# Binder mutations against cytochrome c oxidase assembly factor 6

Target, cytochrome c oxidase assembly factor 6: MTDKPSFPNAESRKLCWAARDDYFKCLNNNSGDETKCAQKRQGFDEHCSKTWVKYFIRRRDFLKYKDEVQEKGFIPTEDEEKT

Starting binder: SLKMKEFIEKVIELLEELKKKQSGEAKEVIQFYINDLRNLDFSDESKKFIAKFIAADIAMLLKDEYEDDPEEAKEIIEDFKKKLEKILKEYENQ

Predicted structure:
């Protein structure tokens, strides 16, 4: 009762990962415009818990900032705290 | 650099200890942060950025996981942040 795994089986995890990838591919193809990717976002929300959705979105932001620091040689001081 | 790799390993160790105290989704998400830190390449300038991001994300994760017991969440988050800041200060002066 105290342990609640994220996914009941490997298939449900694969569905979550696939829906994530579809949503992020849509965002990449549309310059991050979430309104053009609402249908893919719905799939992401359907197959993944809120916790995983939040993590994956924040991870995408983290990787973007990491790449900017590496390319520009300094850390941006004005950040996106809301994502 | 060697100092950056040491910093990353210390943060991973802290996350491993936190993970042991958690269950369910929180435990699995923390493992993903560990995987990211282990597998990504970070510049030497990234220590403060990493610490800031991890602290914010762990706080958000634990607040959601412990919605029914916000005082326990606060205690765990404050302890984690204190330990993370200690690690950051250890490596900022080198």
């Amino acid at each position: 009762m105290t342990d609640k795994p994220s996914f009941p089986n490997a298939e449900s995890r694969k569905l979550c990962w696939a829906a994530r990838d579809d949503y992020f591919k849509c965002l990449n193809n549309n310059s991050g415009d979430e309104t053009k990717c609402a249908q893919k976002r719905q799939g992401f929300d359907e197959h993944c818990s809120k916790t995983w959705v939040k993590y994956f979105i924040r991870r995408r932001d983290f990787l973007k900032y990491k790449d900017e620091v590496q390319e520009k040689g300094f850390i941006p001081t004005e950040d996106e705290e809301k994502t | 650099s060697l100092k950056m790799k040491e910093f990353i390993e210390k943060v991973i160790e802290l996350l491993e200890e936190l993970k042991k105290k958690q269950s369910g989704e929180a435990k699995e998400v923390i493992q993903f942060y560990i995987n990211d830190l282990r597998n990504l390449d970070f510049s030497d300038e990234s220590k403060k950025f990493i610490a800031k991001f991890i602290a914010a994300d762990i706080a958000m994760l634990l607040k959601d996981e412990y919605e029914d017991d916000p005082e326990e969440a606060k205690e765990i988050i404050e302890d984690f942040k204190k330990k993370l800041e200690k690690i950051l200060k250890e490596y900022e002066n080198q």

All structures and effects on binding described here come from computational prediction, and none has been measured.

## Trial 1. Binder position 57

With glycine in place of Asp57, the binder is predicted to bind much more tightly. Asp57, in helix 3, forms a salt bridge with target Arg58, which glycine only grazes. However, binder Phe53 gains a backbone hydrogen bond to Arg58 and contact with target Arg59. Removing the side chain may let the helix settle closer, outweighing the lost charge pair. This variant becomes the current lead.

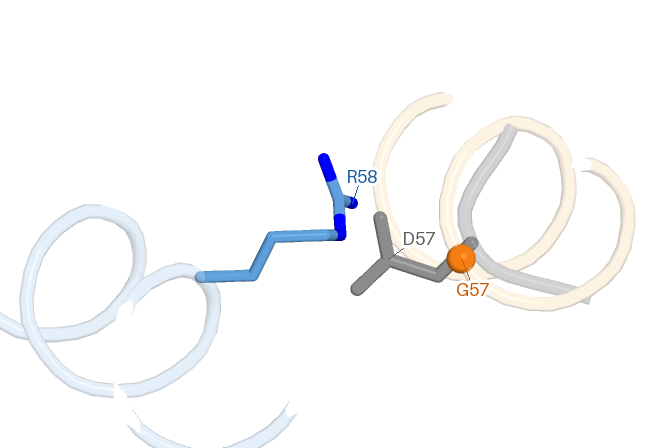
Glycine in place of Asp57 near target Arg58, with the old side chain in gray, the new residue in orange and the target in blue. Each close-up shows one of several predicted models, with close polar atoms joined by dashes; the discussion ignores those that don't recur across predictions.

## Trial 2. Binder positions 28, 33 and 64

Asparagine in place of Glu28, glutamate in place of Tyr33 and glutamine in place of Asp64 together send computed binding sharply down. In helix 2, Asn28 loses the hydrogen bonds to target Ser6, and Glu33 hydrogen-bonds to target Tyr55 instead of lying against it. Gln64 trades a salt bridge with target Lys54 for a hydrogen bond to Thr51. The loss cannot be assigned to any single mutation, and none is kept.

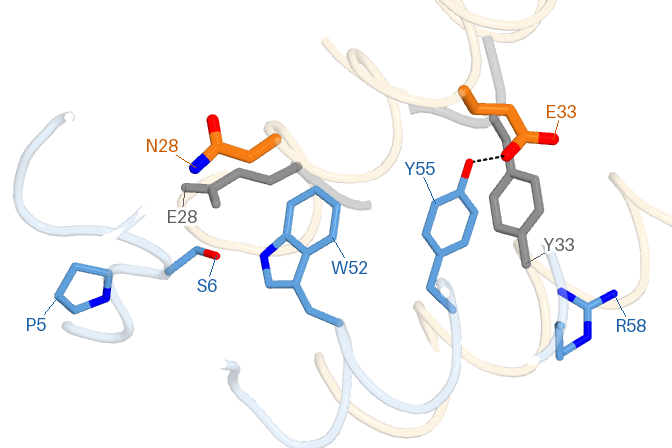
Asparagine in place of Glu28 and glutamate in place of Tyr33, with target Pro5, Ser6, Trp52, Tyr55 and Arg58.

## Trial 3. Binder position 40

Glutamate in place of Leu40 leaves computed binding about level. The new loop side chain still touches target Leu63 and Lys66 and adds a salt bridge to the lysine. An exposed charge pair may gain little over contact with water. Leu40 stays.

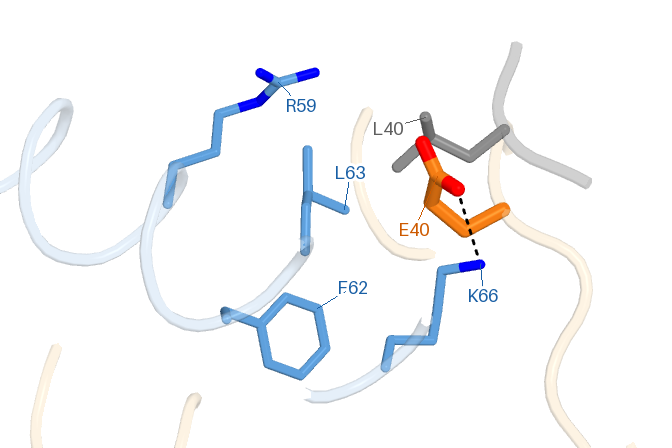
Glutamate in place of Leu40, with target Arg59, Phe62, Leu63 and Lys66.

## Trial 4. Binder position 28

The variant with valine in place of Glu28 is predicted to bind far more weakly. Glutamate hydrogen-bonds to target Ser6, including its backbone, and touches Pro5 and Trp52; valine retains only the Trp52 contact. Binder Glu25, Val29 and Phe32 also lose contacts, suggesting that the polar link to Ser6 positions helix 2. The mutation is dropped.

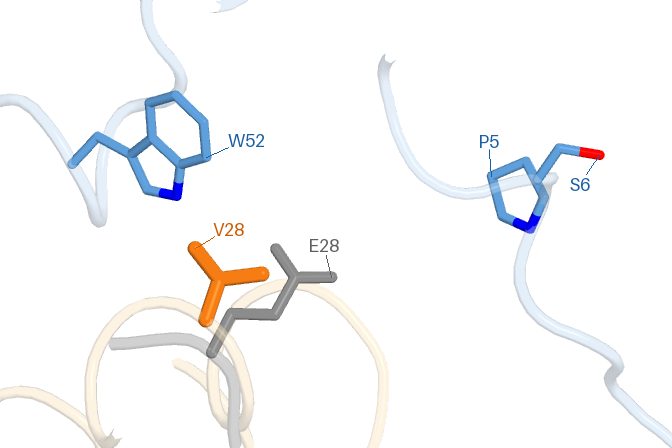
Valine in place of Glu28, with target Pro5, Ser6 and Trp52.

## Trial 5. Binder position 36

Computed binding goes down steeply with glutamate in place of Asp36. Both helix 2 acids pair with target Arg59, but only aspartate hydrogen-bonds to Tyr55. Binder Phe53 also loses contact with Arg59. The extra methylene probably keeps the carboxylate from serving both partners, and Asp36 is retained.

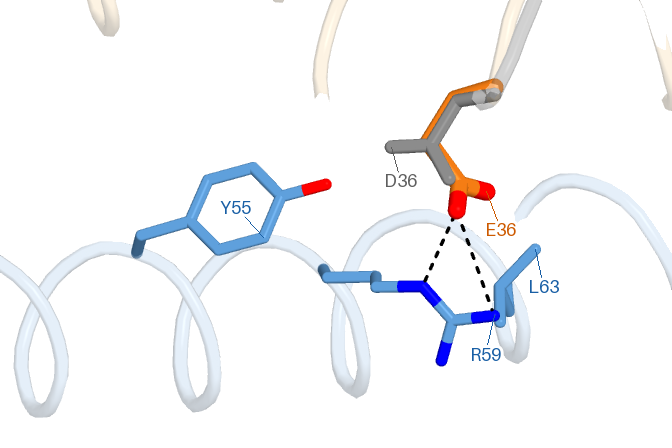
Glutamate in place of Asp36, with target Tyr55, Arg59 and Leu63.

## Trial 6. Binder position 40

Glycine in place of Leu40 makes little difference to predicted binding. Contacts with target Leu63 and Lys66 disappear, as does the backbone hydrogen bond from binder Asp41 to Lys66. Since glutamate is also tolerated, this side chain appears to contribute little. The current lead is unchanged.

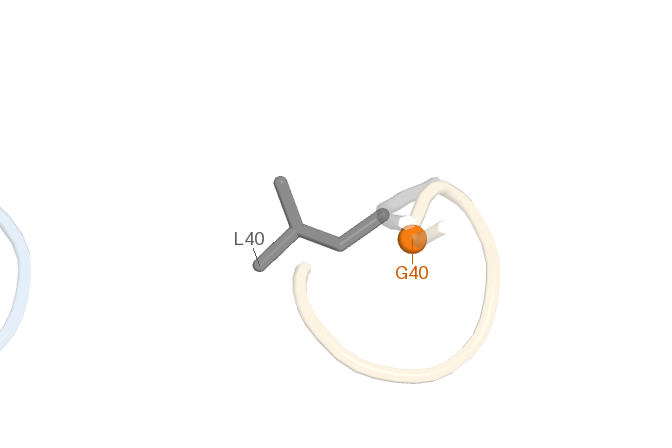
Glycine in place of Leu40, with the old binder overlaid on the new pose and no target residue close enough to draw.

## Trial 7. Binder position 28

With aspartate in place of Glu28, computed binding holds steady. The shorter acid gives up target Pro5 and the Ser6 backbone, but keeps a hydrogen bond to Ser6 and contact with Trp52. Set against valine, this suggests that bonding to Ser6 matters more than length. Glu28 remains.

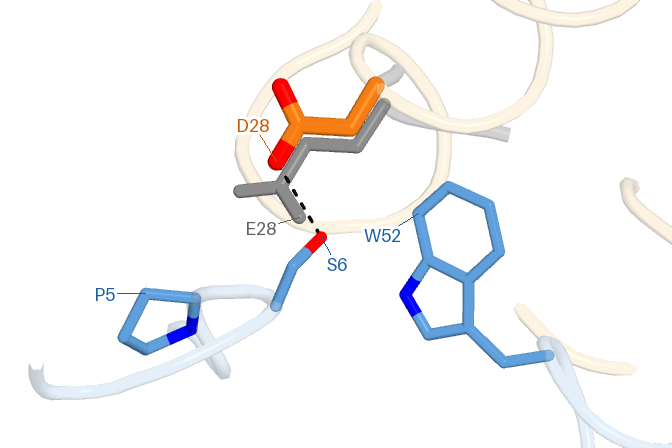
Aspartate in place of Glu28, with target Pro5, Ser6 and Trp52.

## Trial 8. Binder positions 29, 33 and 64

A binder with aspartate in place of Val29, isoleucine in place of Tyr33 and tyrosine in place of Asp64 is predicted to bind much more weakly. The model cannot place it reliably, so its contacts are unknown. In the current lead, Val29 rests against target Trp52 and Tyr55, Tyr33 touches Tyr55, and Asp64 pairs with Lys54. A charge among those rings could be costly, but the effects cannot be separated. All three mutations are discarded.

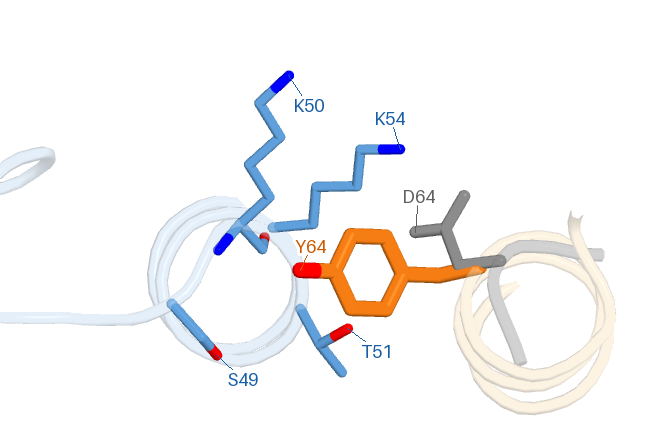
Tyrosine in place of Asp64, overlaid on the earlier design's pose, with target Ser49, Lys50, Thr51 and Lys54.

## Trial 9. Binder position 25

Leucine in place of Glu25 has no clear effect on computed binding. At the start of helix 2, hydrogen bonds to target Ser49 and Thr51 give way to contacts with Lys4 and Ser6 and a backbone hydrogen bond to Lys4. These changes may roughly cancel, and leucine is not adopted.

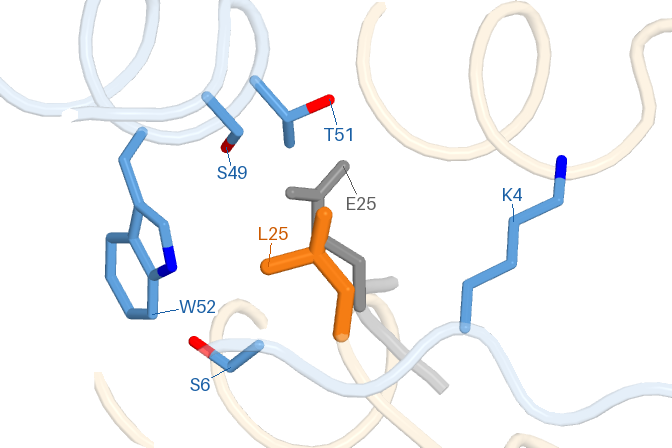
Leucine in place of Glu25, with target Lys4, Ser6, Ser49, Thr51 and Trp52.

## Trial 10. Binder position 45

Computed binding goes up with leucine in place of Glu45. The loop glutamate has no stable target contact, whereas leucine nestles against target Phe62, Tyr65, Lys66 and Val69. Covering this largely nonpolar patch probably outweighs the contacts lost by binder Phe42 and Phe53. Leu45 joins Gly57 in the current lead.

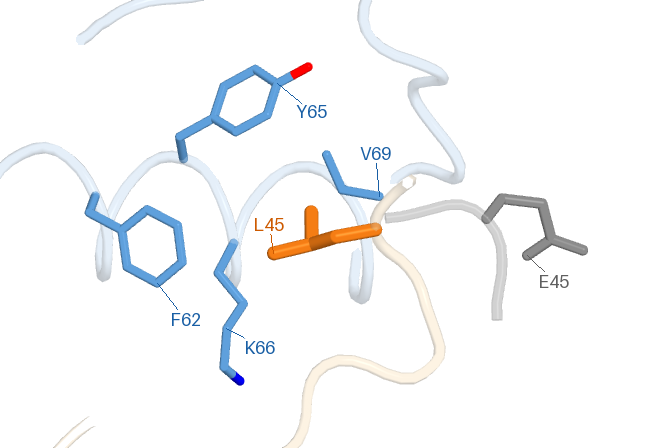
Leucine in place of Glu45, with target Phe62, Tyr65, Lys66 and Val69 and the old binder overlaid on the new pose.

## Trial 11. Binder position 24

With tryptophan in place of Gly24, the design is predicted to bind far more weakly. The loop glycine skims target Asp3, Lys4 and Pro5, while tryptophan reaches Phe7 and Pro8. Binder Glu28 gains a salt bridge to target Arg13 but loses its Ser6 hydrogen bond, and binder Glu25 loses its backbone bond to Lys4. The bulky ring seems to disturb the fit of the target's N-terminal segment. Gly24 stays.

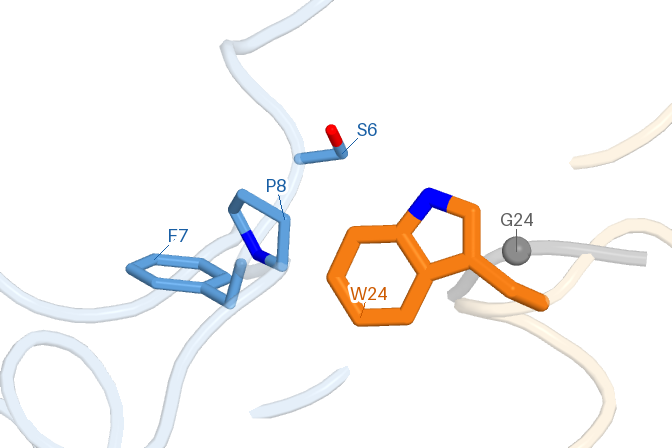
Tryptophan in place of Gly24, with target Ser6, Phe7 and Pro8 and the old binder overlaid on the new pose.

## Trial 12. Binder position 60

Predicted binding is essentially unchanged by alanine in place of Met60. Methionine, in helix 3, lies along target Lys54 and Arg58, while alanine only brushes Arg58. These contacts appear dispensable, but the mutation offers no advantage and is set aside.

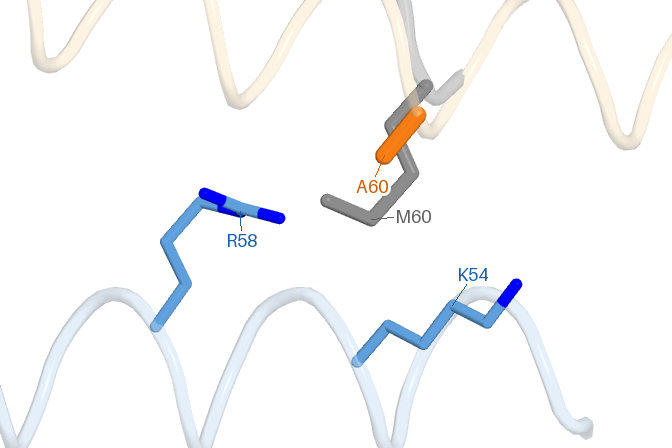
Alanine in place of Met60, with target Lys54 and Arg58.

## Trial 13. Binder position 32

Glycine in place of Phe32 brings computed binding down. The backbone hydrogen bond to target Tyr55 survives, but the ring's contacts with Trp17, Trp52 and Tyr55 vanish. This probably leaves the aromatic cluster uncovered, and glycine may also loosen helix 2. Phe32 is kept.

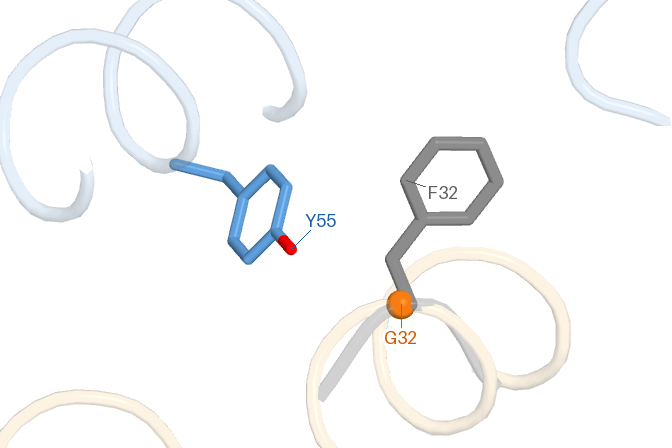
Glycine in place of Phe32, with target Tyr55 and the old binder overlaid on the new pose.

## Trial 14. Binder position 23

The variant with leucine in place of Ser23 is predicted to bind about as tightly as the current lead. The loop serine scarcely reaches target Thr2 and Asp3; leucine leans against Met1 and Asp3. Contacts with a probably mobile chain end may be worth little, and Ser23 remains.

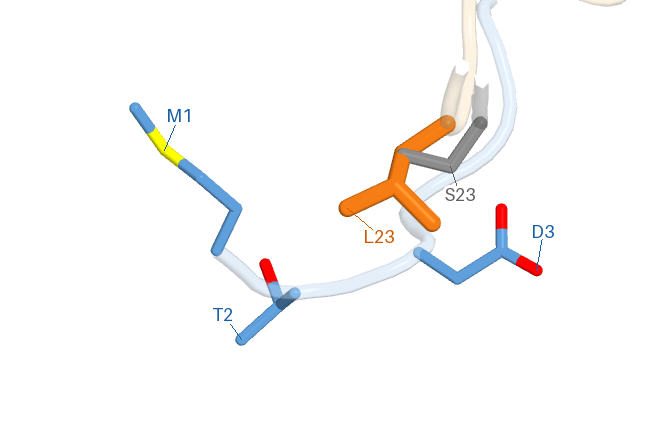
Leucine in place of Ser23, with target Met1, Thr2 and Asp3.

## Trial 15. Binder position 33

Tryptophan in place of Tyr33 gives a design predicted to bind more weakly. Both rings lie against target Tyr55, and the only contact lost is between binder Leu40 and target Phe62. The contacts do not clearly explain the decline. The current lead keeps Tyr33.

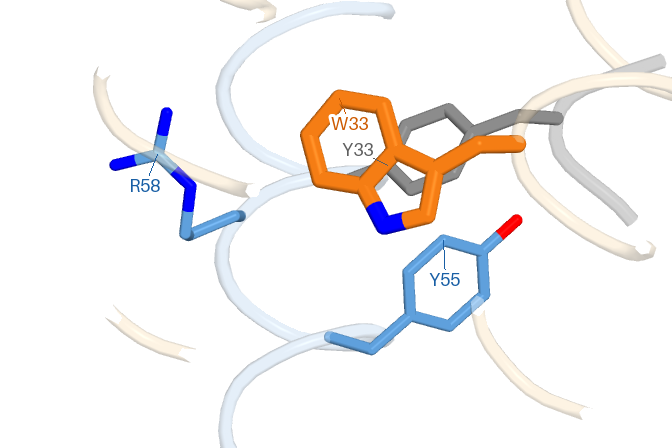
Tryptophan in place of Tyr33, with target Tyr55 and Arg58.

## Trial 16. Binder position 60

Computed binding hardly moves with tyrosine in place of Met60. The ring keeps contact with target Arg58 but not Lys54. Together with the alanine result, this suggests a position indifferent to side-chain size. Met60 stays.

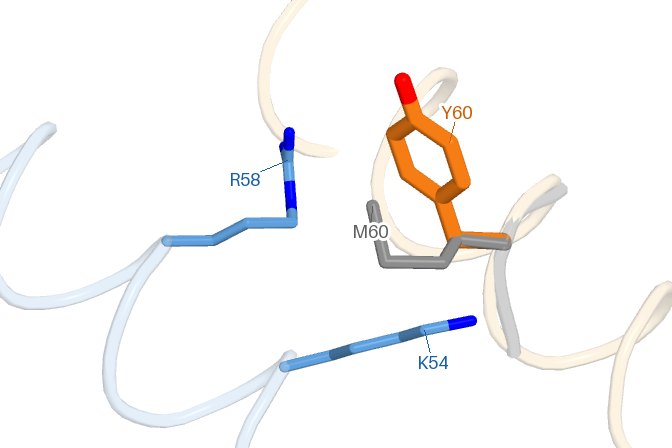
Tyrosine in place of Met60, with target Lys54 and Arg58.

## Trial 17. Binder positions 25, 44 and 53

With asparagine in place of Glu25, proline in place of Asp44 and tryptophan in place of Phe53, the binder is predicted to bind more tightly. Asn25 keeps the hydrogen bond to target Ser49 and exchanges those to Lys4 and Thr51 for bonds to Ser6 and Trp52. Pro44 meets target Lys66 and Gln70, where the loop aspartate made only glancing contact. Trp53 preserves phenylalanine's contacts with target Arg58 and Phe62. No mutation can be credited alone, and all three are carried forward.

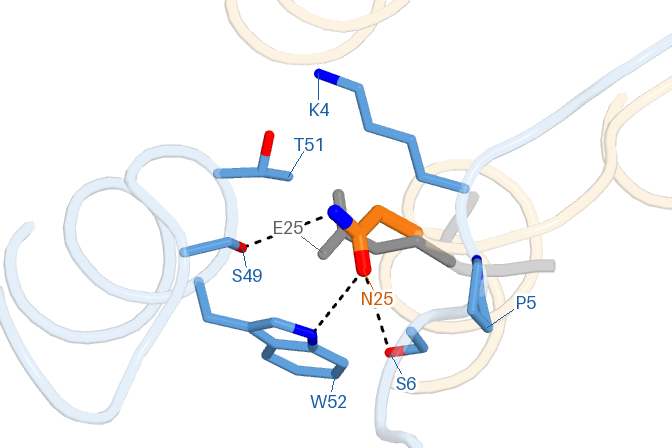
Asparagine in place of Glu25, with target Lys4, Pro5, Ser6, Ser49, Thr51 and Trp52.

## Final design

The best design combines Asn25, Pro44, Leu45, Trp53 and Gly57. It has a confidently modelled interface and is predicted to bind much more tightly than the starting binder.

Final binder: SLKMKEFIEKVIELLEELKKKQSGNAKEVIQFYINDLRNLDFSPLSKKFIAKWIAAGIAMLLKDEYEDDPEEAKEIIEDFKKKLEKILKEYENQ

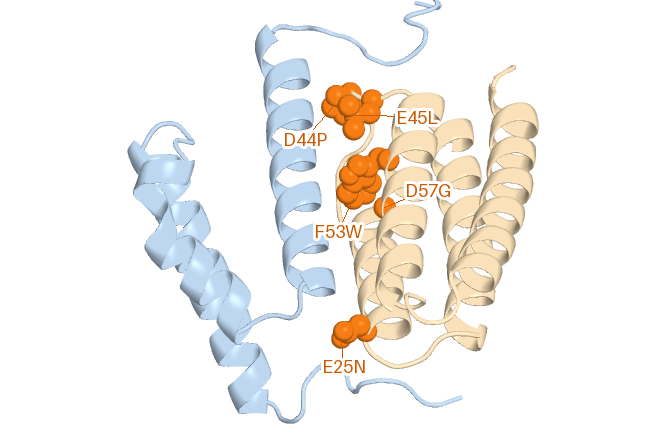
The final complex, with the target in pale blue, the binder in pale orange and side chains that differ from the start as orange spheres.

## What the target wants from a binder

The predictions favor nonpolar cover for two target patches: an aromatic ring at binder position 32 against Trp17, Trp52 and Tyr55, and leucine at position 45 against Phe62, Tyr65 and Lys66. They also favor precisely placed acids, with glutamate or aspartate at position 28 bonding to target Ser6, and aspartate at position 36 bridging target Tyr55 and Arg59. Opposite target Arg58, glycine at position 57 is preferred to aspartate. Asn25, Pro44 and Trp53 are supported only as a set, while binder positions 23, 40 and 60 tolerate the replacements tried.

The modelled results argue against tryptophan at binder positions 24 and 33, valine at 28, glycine at 32 and the longer acid at 36. They also caution against assuming that a salt bridge will help this interface.